User: How does this starting minibinder sit on its target, a thioredoxin-like fold domain-containing protein from Bacteroidota?

Target: MRKLLIPLVLFASLTLSAQKGKIFPEIKGITLENKPLNLPIRNGKQTVVAIAYHRGAEDELKKWLNPLYYTFIKKEKGSGNFDVSEIYDVNFVFVPMISGFKKIANDFKAGTQKEFWPYIMDTEKSDIKATQEQLGAKDNKIPYFYVLDKDGKVLEVVTGNYSEEKMDKLEDAVE

Starting binder: MTLKELIEKLGSKSPDAEDVALRQAAYRGVPDSKEISEEDAKKLLEIRDKIVEAKKAGNEEKYYKARAAFMFVLKKAVK

The predicted pose of the binder on its target:
């Protein structure tokens, strides 16, 4: 009994901490605007990746779209008191589970604003599954969020349902 | 002013801004006695007012943008 509990606790702890420090797997894809987009991005900036490894995580991933978009992507228009274009100078990529079904991809596209499409990656289901295995992401029902450094190394992992505390944790990891 | 004084002022109008500041202080191990410059404190209080305004108006875009600006300034202010 104690021996089984010890390996289980250690194994679970290793899978959570083992995501940090890994190099994010190579993924080739296209945006919903049909432009090439590959991960990790190596253009001198950090990258935030929001990924659903399974269709069961898709609805929760969608709930994060507006918070993430207005936090990391959309630049302040006009003159504000602050230059928001310099607040978070990061790459951002949404990876929903839309490959393999044209109707699912069309439904996802119809349910999102056009402004999001350059940041939404469509890729092969096999690449998503391989990424999940390499990173050790075990829960198919929740989305996963990664902050990558300029070389693609995982600096932070946040998971699950949207909350402002979780958004704060993502923002804390971004320079 | 001290970080403790700033957090109390933030919270007088915005529990949301207070919570963000408390969480960041805890995450970074910043003591309550940390001096926050008058310039940074003024900026944070102004952004706090924008957070309150956007929430009251139901303006999601302005709300998250103000939250992002608040976090960005706060992270620098407590270094």
């Amino acid at each position: 009994m104690r021996k089984l509990l010890i390996p289980l606790v250690l194994f679970a702890s290793l899978t959570l901490s083992a995501q940090k420090g890994k190099i994010f797997p190579e993924i080739k894809g296209i945006t919903l605007e049909n432009k090439p987009l590959n991960l990790p991005i190596r253009n001198g900036k950090q990258t935030v990746v929001a990924i659903a490894y399974h269709r069961g995580a898709e609805d929760e991933l969608k709930k994060w779209l507006n918070p993430l978009y207005y936090t990391f992507i959309k630049k302040e228009k006009g003159s504000g008191n602050f230059d928001v274009s310099e607040i978070y100078d990061v790459n951002f990529v949404f990876v929903p589970m839309i490959s393999g079904f044209k109707k699912i991809a069309n439904d996802f596209k119809a349910g999102t604003q056009k402004e999001f499409w350059p940041y939404i990656m469509d890729t092969e289901k096999s690449d998503i599954k391989a990424t999940q295995e390499q990173l050790g992401a075990k829960d198919n029902k929740i989305p996963y969020f990664y902050v990558l450094d300029k070389d693609g190394k995982v600096l932070e992992v946040v998971t699950g349902n949207y909350s402002e505390e979780k958004m704060d944790k993502l923002e804390d990891a971004v320079e | 002013m001290t970080l403790k004084e700033l957090i109390e002022k933030l919270g007088s109008k915005s529990p949301d801004a207070e919570d963000v500041a408390l969480r960041q202080a805890a995450y970074r191990g910043v003591p309550d006695s940390k001096e926050i410059s008058e310039e940074d404190a003024k900026k944070l209080l102004e952004i706090r007012d924008k957070i309150v305004e956007a929430k009251k108006a139901g303006n999601e875009e302005k709300y998250y943008k103000a939250r992002a600006a608040f976090m960005f300034v706060l992270k620098k202010a407590v270094k």

Expert: Its fourth helix lies across target Pro67, Tyr70 and Tyr88, while its third touches Phe82. Arginines from the second and fourth helices pair with the target's acidic Glu164, Asp168, Glu171 and Asp172. All structures and binding outcomes here are computed, not measured. Each step alters the parent, the best binder so far.

User: What happens to binding when the binder carries Arg23Lys and Arg67Tyr?

Expert: Predicted binding deteriorates sharply. Binder Arg67 forms salt bridges with target Glu164, Asp168 and Glu171, whereas tyrosine hydrogen-bonds only to Asp168. Binder position 23 also loses its bridge to Asp168. Lost charge pairing probably hurts, though the substitutions' shares are unknown.

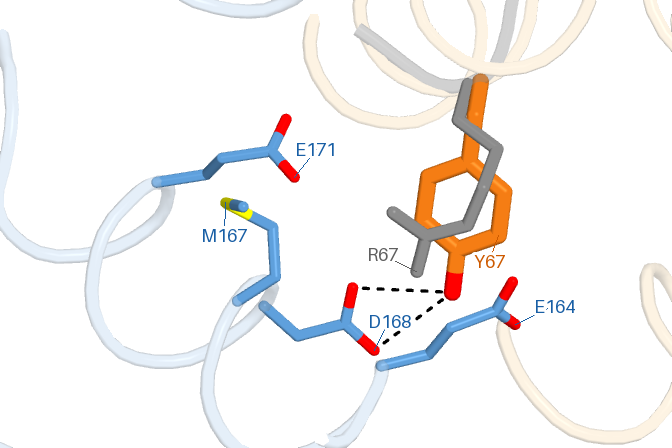
Arg67Tyr is shown by target Glu164, Asp168 and Glu171, with the old side chain gray, the new orange and target residues blue. Dashes in these pictures mark polar contacts in a single prediction; the discussion ignores those that don't recur across predictions.

User: What's the binding verdict on Glu61Asp with Ala68Gly?

Expert: Unfavorable: weaker predicted binding. The shorter aspartate hydrogen-bonds to target Tyr70 but loses the salt bridge to Lys74. Glycine removes the methyl resting against target Thr71 and Tyr88, and may loosen the fourth helix.

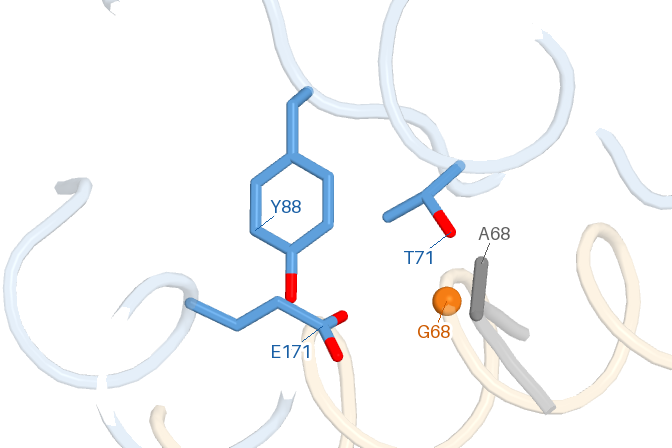
Ala68Gly is shown with target Thr71 and Tyr88.

User: True or false: Ile7Leu, Leu45Phe and Met71Tyr together would outperform the parent.

Expert: False, they are predicted to underperform. Tyrosine shifts the methionine's packing from target Asp168 and Glu171 to Glu171 and Asp172. Binder positions 7 and 45 make no lasting target contact, and the cause is unclear.

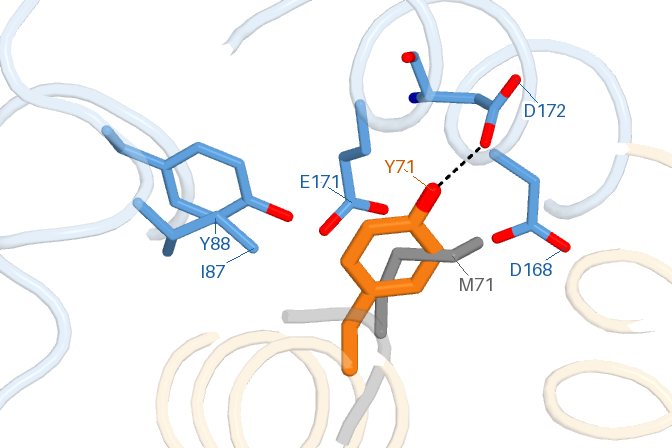
Met71Tyr is shown with target Asp168, Glu171 and Asp172.

User: What happens with Arg23His, Glu61Gly and Tyr64Val?

Expert: Modelled binding deteriorates sharply. Histidine trades the salt bridge to target Asp168 for a hydrogen bond to Asp172, glycine loses the bridge to Lys74, and valine no longer reaches Tyr162. Any of these could contribute.

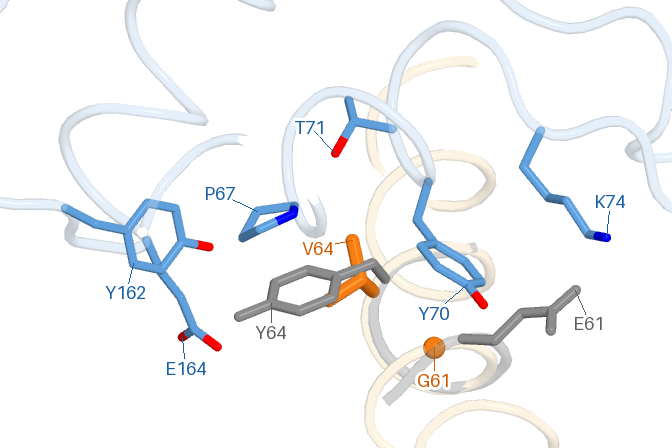
Tyr64Val and Glu61Gly appear with target Tyr70, Lys74 and Tyr162.

User: What's the verdict on Lys65Gln?

Expert: Favorable: stronger predicted binding, making this the parent. Glutamine gives up a salt bridge to target Glu76 but still lies against it, and the hydrogen bond moves from the backbone of target Lys75 to that of Lys74. A neutral amide may suit this loop of mixed charges.

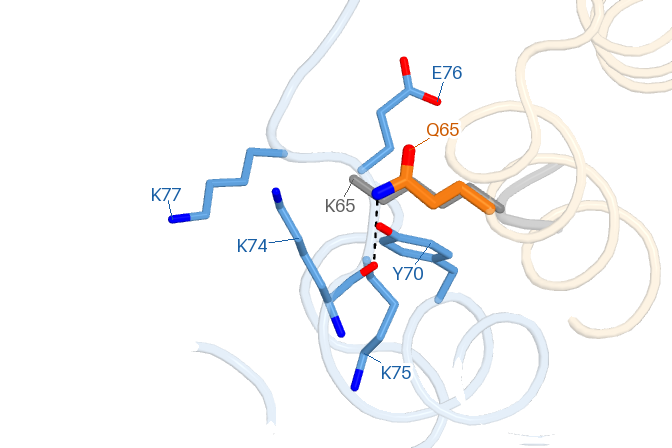
Lys65Gln appears with target Lys74, Lys75 and Glu76.

User: True or false: Gln65Tyr would outperform the parent.

Expert: False, it is expected to underperform. The ring only grazes target Tyr70 and the nearby loop, apparently a poor exchange for glutamine's close fit and backbone hydrogen bond.

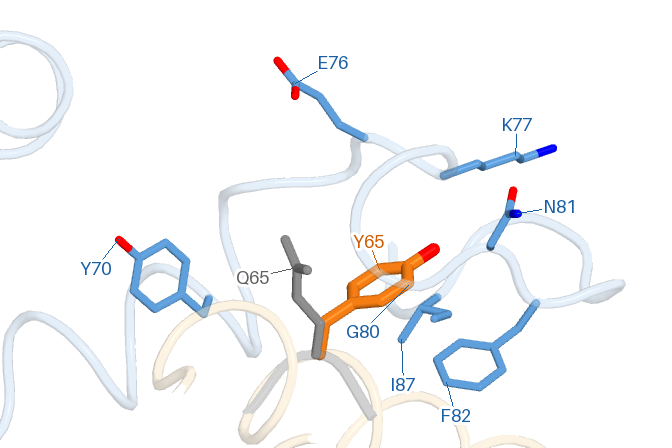
Gln65Tyr appears with target Tyr70, Glu76 and Phe82.

User: What happens with Tyr27Phe and Phe72Trp?

Expert: Predicted binding improves, and both carry forward. In the second helix, binder position 27 keeps target Asp168, Lys169 and Asp172 without its hydroxyl. In the fourth, tryptophan retains target Ile87 and adds Tyr88 and Glu175. Broader packing may help, but neither substitution is tested alone.

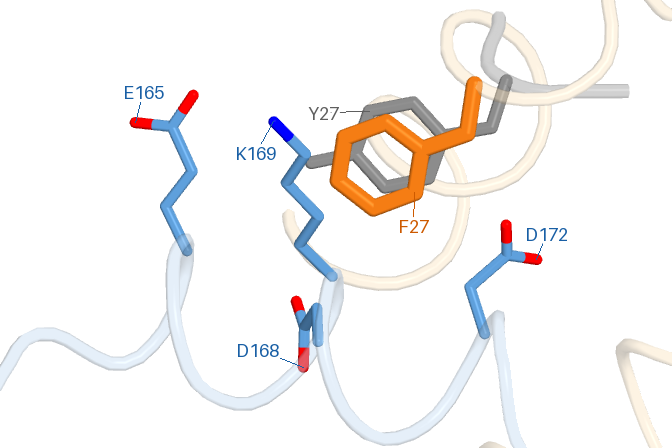
Tyr27Phe is shown with target Asp168, Lys169 and Asp172.

User: What's the verdict on Phe27Ile, Glu46Ala and Lys50Arg?

Expert: Favorable: stronger computed binding, so all three join the parent. Where lysine merely brushes the target loop, binder Arg50 in the third helix forms a salt bridge to target Glu76 and a hydrogen bond to Ser79. Isoleucine keeps target Asp168 and Asp172, while alanine makes no stable contact. Binder Arg23 also gains a bridge to target Glu164. The new polar contacts plausibly help, though credit belongs to the set.

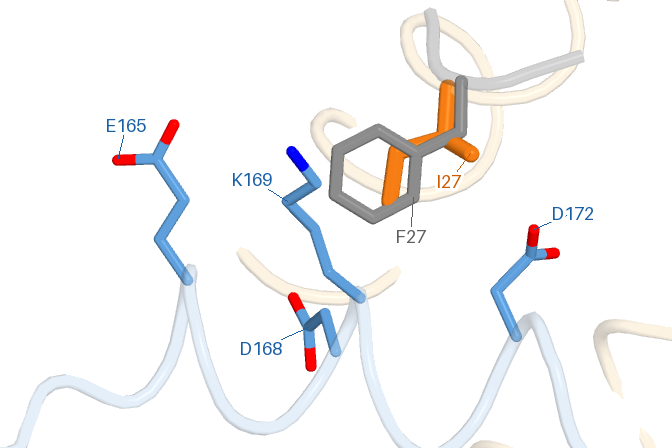
Phe27Ile is shown with target Asp168, Lys169 and Asp172.

User: True or false: Gln65Trp would outperform the parent.

Expert: False, it is predicted to fall far behind. Tryptophan reaches target Ser79 and Ile87 but loses the Lys74 backbone bond. Binder Arg23 also loses target Glu164, suggesting that the bulky ring shifts the binder.

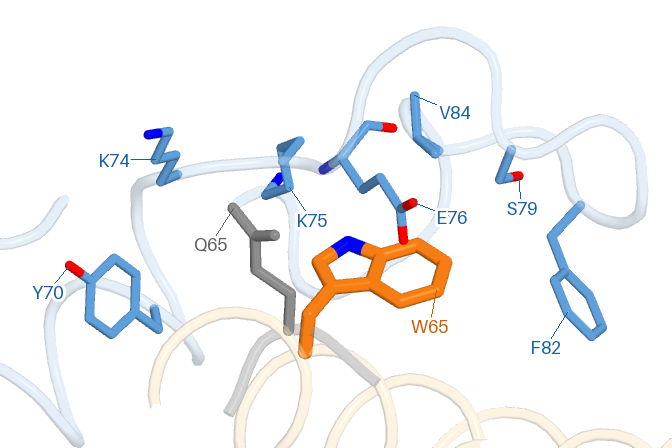
Gln65Trp appears with target Lys74, Glu76 and Ser79.

User: What happens with Gln24Met and Tyr64Trp?

Expert: Binding is expected to deteriorate. Methionine loses glutamine's hydrogen bond to target Asp172. Tryptophan keeps target Pro67 and Tyr70 and adds Glu164 and Met167, but binder Arg23 loses its Glu164 bridge. Extra packing seemingly fails to replace the polar contacts.

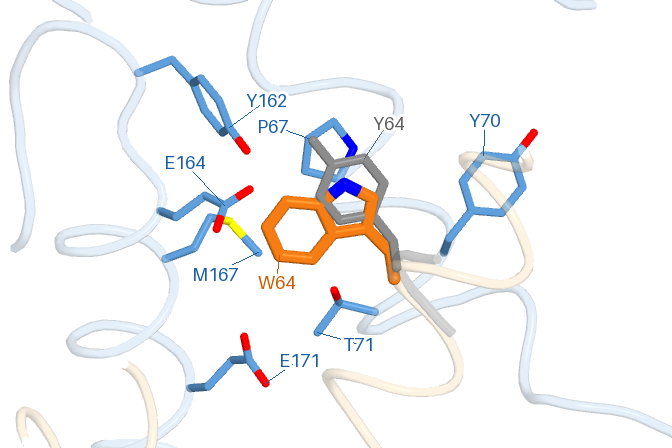
Tyr64Trp appears with target Pro67, Tyr70, Glu164 and Met167.

User: What's the verdict on Glu61Met with Lys75Met?

Expert: Unfavorable: weaker modelled binding. Binder position 61 loses its salt bridge to target Lys74. Binder position 75 exchanges hydrogen bonds to the backbone of target Glu171 and Val174 for contact with Tyr88. Methionine can reproduce neither polar interaction, which may explain the decline.

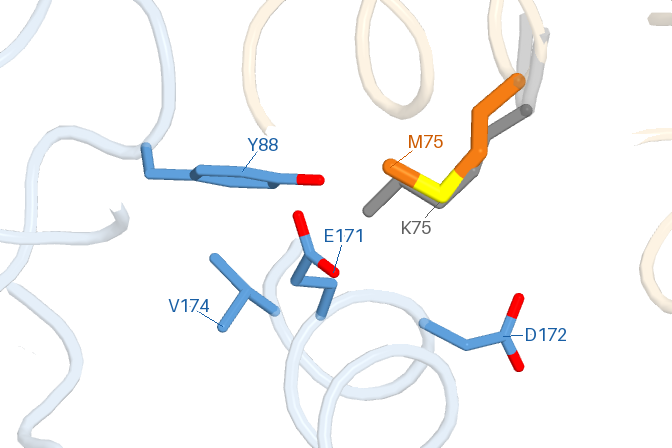
Lys75Met is shown with target Tyr88, Glu171 and Val174.

User: True or false: Val73Pro would outperform the parent.

Expert: False, it is predicted to underperform. A faint contact with target Phe82 disappears, and binder Met71 loses target Asp172. Proline lacks a backbone hydrogen-bond donor and probably distorts the fourth helix.

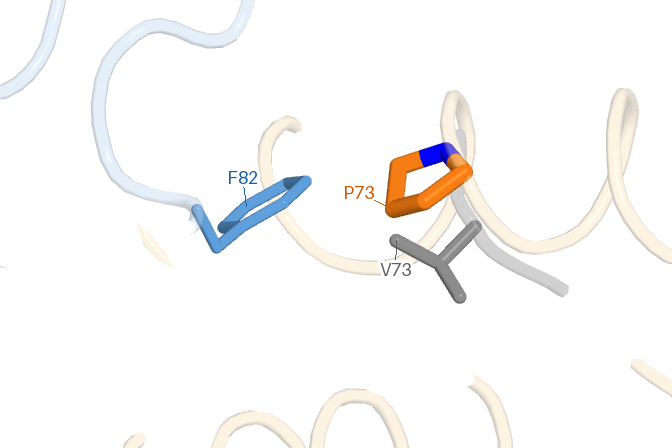
Val73Pro is shown with target Phe82.

User: What happens with Arg23His, Glu60His and Tyr64Ile?

Expert: Predicted binding deteriorates sharply. The parent's arginine pairs with target Glu164 and Asp168, its glutamate hydrogen-bonds to Asn66, and its tyrosine covers Pro67 and Tyr70. The variant cannot be placed reliably, so its contacts are unknown.

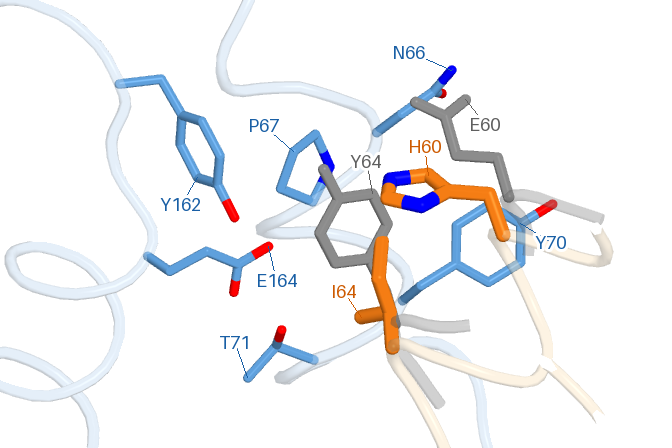
Tyr64Ile and Glu60His appear with target Asn66, Pro67 and Tyr70.

User: What's the verdict on Lys62Glu?

Expert: Unfavorable: much weaker predicted binding. Neither side chain touches the target consistently, so direct contacts don't explain it. Binder Arg23 and Ile27 lose target Glu164 and Asp168, respectively; perhaps added negative charge unsettles the binder on this acidic surface.

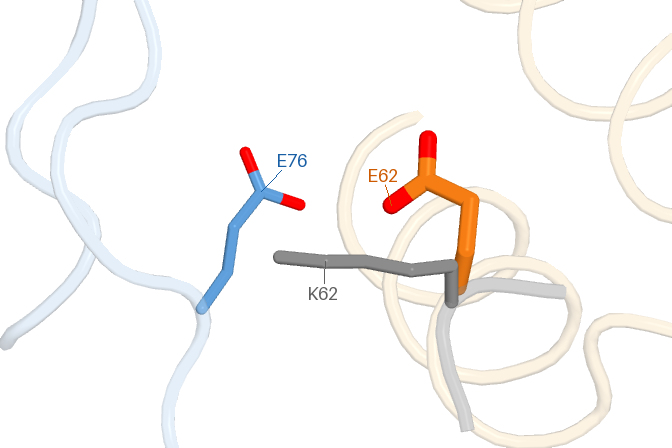
Lys62Glu appears with target Glu76.

User: True or false: Glu60Arg with Gln65Leu would outperform the parent.

Expert: False, the pair is expected to underperform. Arginine loses the hydrogen bond to target Asn66, and leucine lies against target Lys74 without bonding to its backbone. Binder Lys62 gains a salt bridge to target Glu76, but binder Glu61 loses its own to Lys74.

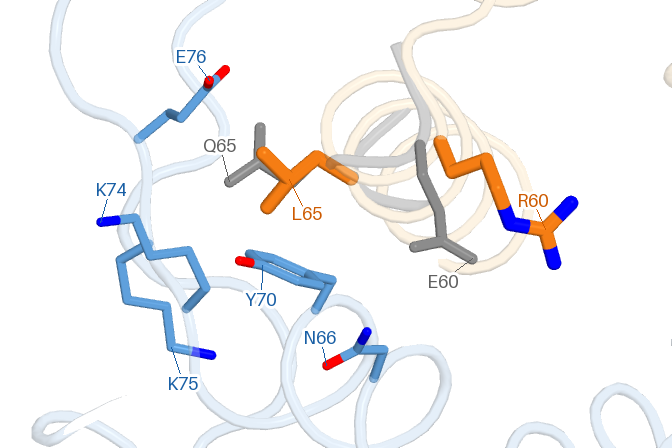
Gln65Leu and Glu60Arg appear with target Asn66, Lys74 and Glu76.

User: What happens with Arg23Gln?

Expert: Computed binding deteriorates. Neutral glutamine loses the salt bridges to target Glu164 and Asp168, and nearby binder Ile27 loses its packing. This lone substitution suggests that a long, positive side chain matters here.

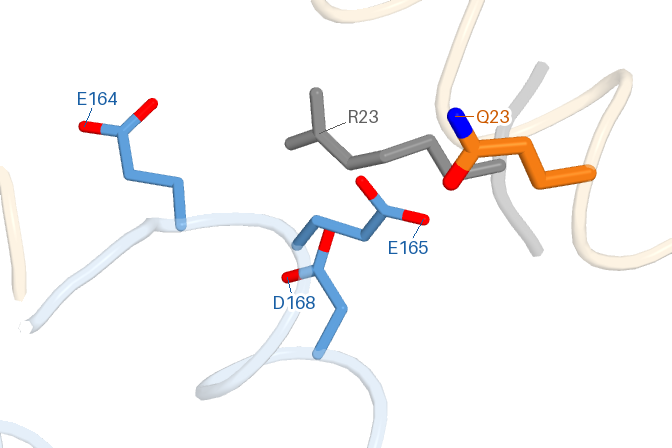
Arg23Gln is shown with target Glu164, Glu165 and Asp168.

User: What's the verdict on Val20Ala, Arg28Tyr and Glu60Arg?

Expert: Unfavorable: much weaker predicted binding. Tyrosine hydrogen-bonds to target Asp172 but cannot keep arginine's salt bridge. Alanine loses a light touch on target Asp168, and binder position 60 again loses Asn66. This step cannot separate their effects.

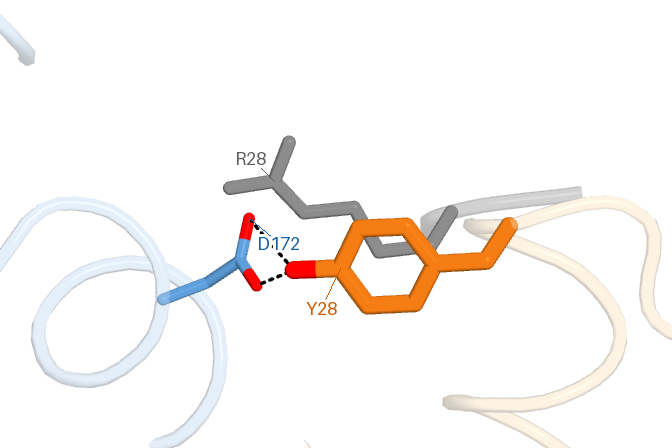
Arg28Tyr is shown with target Asp172.

User: Which design is best overall?

Expert: The one carrying Tyr27Ile, Glu46Ala, Lys50Arg, Lys65Gln and Phe72Trp. Its modelled interface is confident, and it is predicted to bind far better than the start.

Final binder: MTLKELIEKLGSKSPDAEDVALRQAAIRGVPDSKEISEEDAKKLLAIRDRIVEAKKAGNEEKYYQARAAFMWVLKKAVK

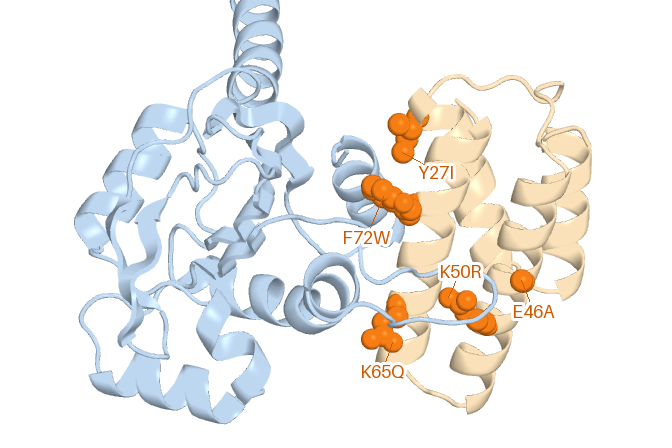
The final complex shows the target in pale blue, the binder in pale orange and side chains differing from the start as orange spheres.

User: What does this target want from a binder?

Expert: The predictions favor arginines at binder positions 23, 28 and 67, facing the target's acidic helix, and glutamine at 65 for bonding to the loop backbone. The favored binder also makes polar contacts through Gln24, Arg50, Glu60, Glu61 and Lys75, and packs through aromatic Tyr64 and Trp72, small Ala68, and aliphatic Ile27 and Met71. Most of that evidence comes from combined substitutions. Single substitutions argue against large rings at binder position 65, neutral glutamine at 23, negative charge at 62 and proline at 73.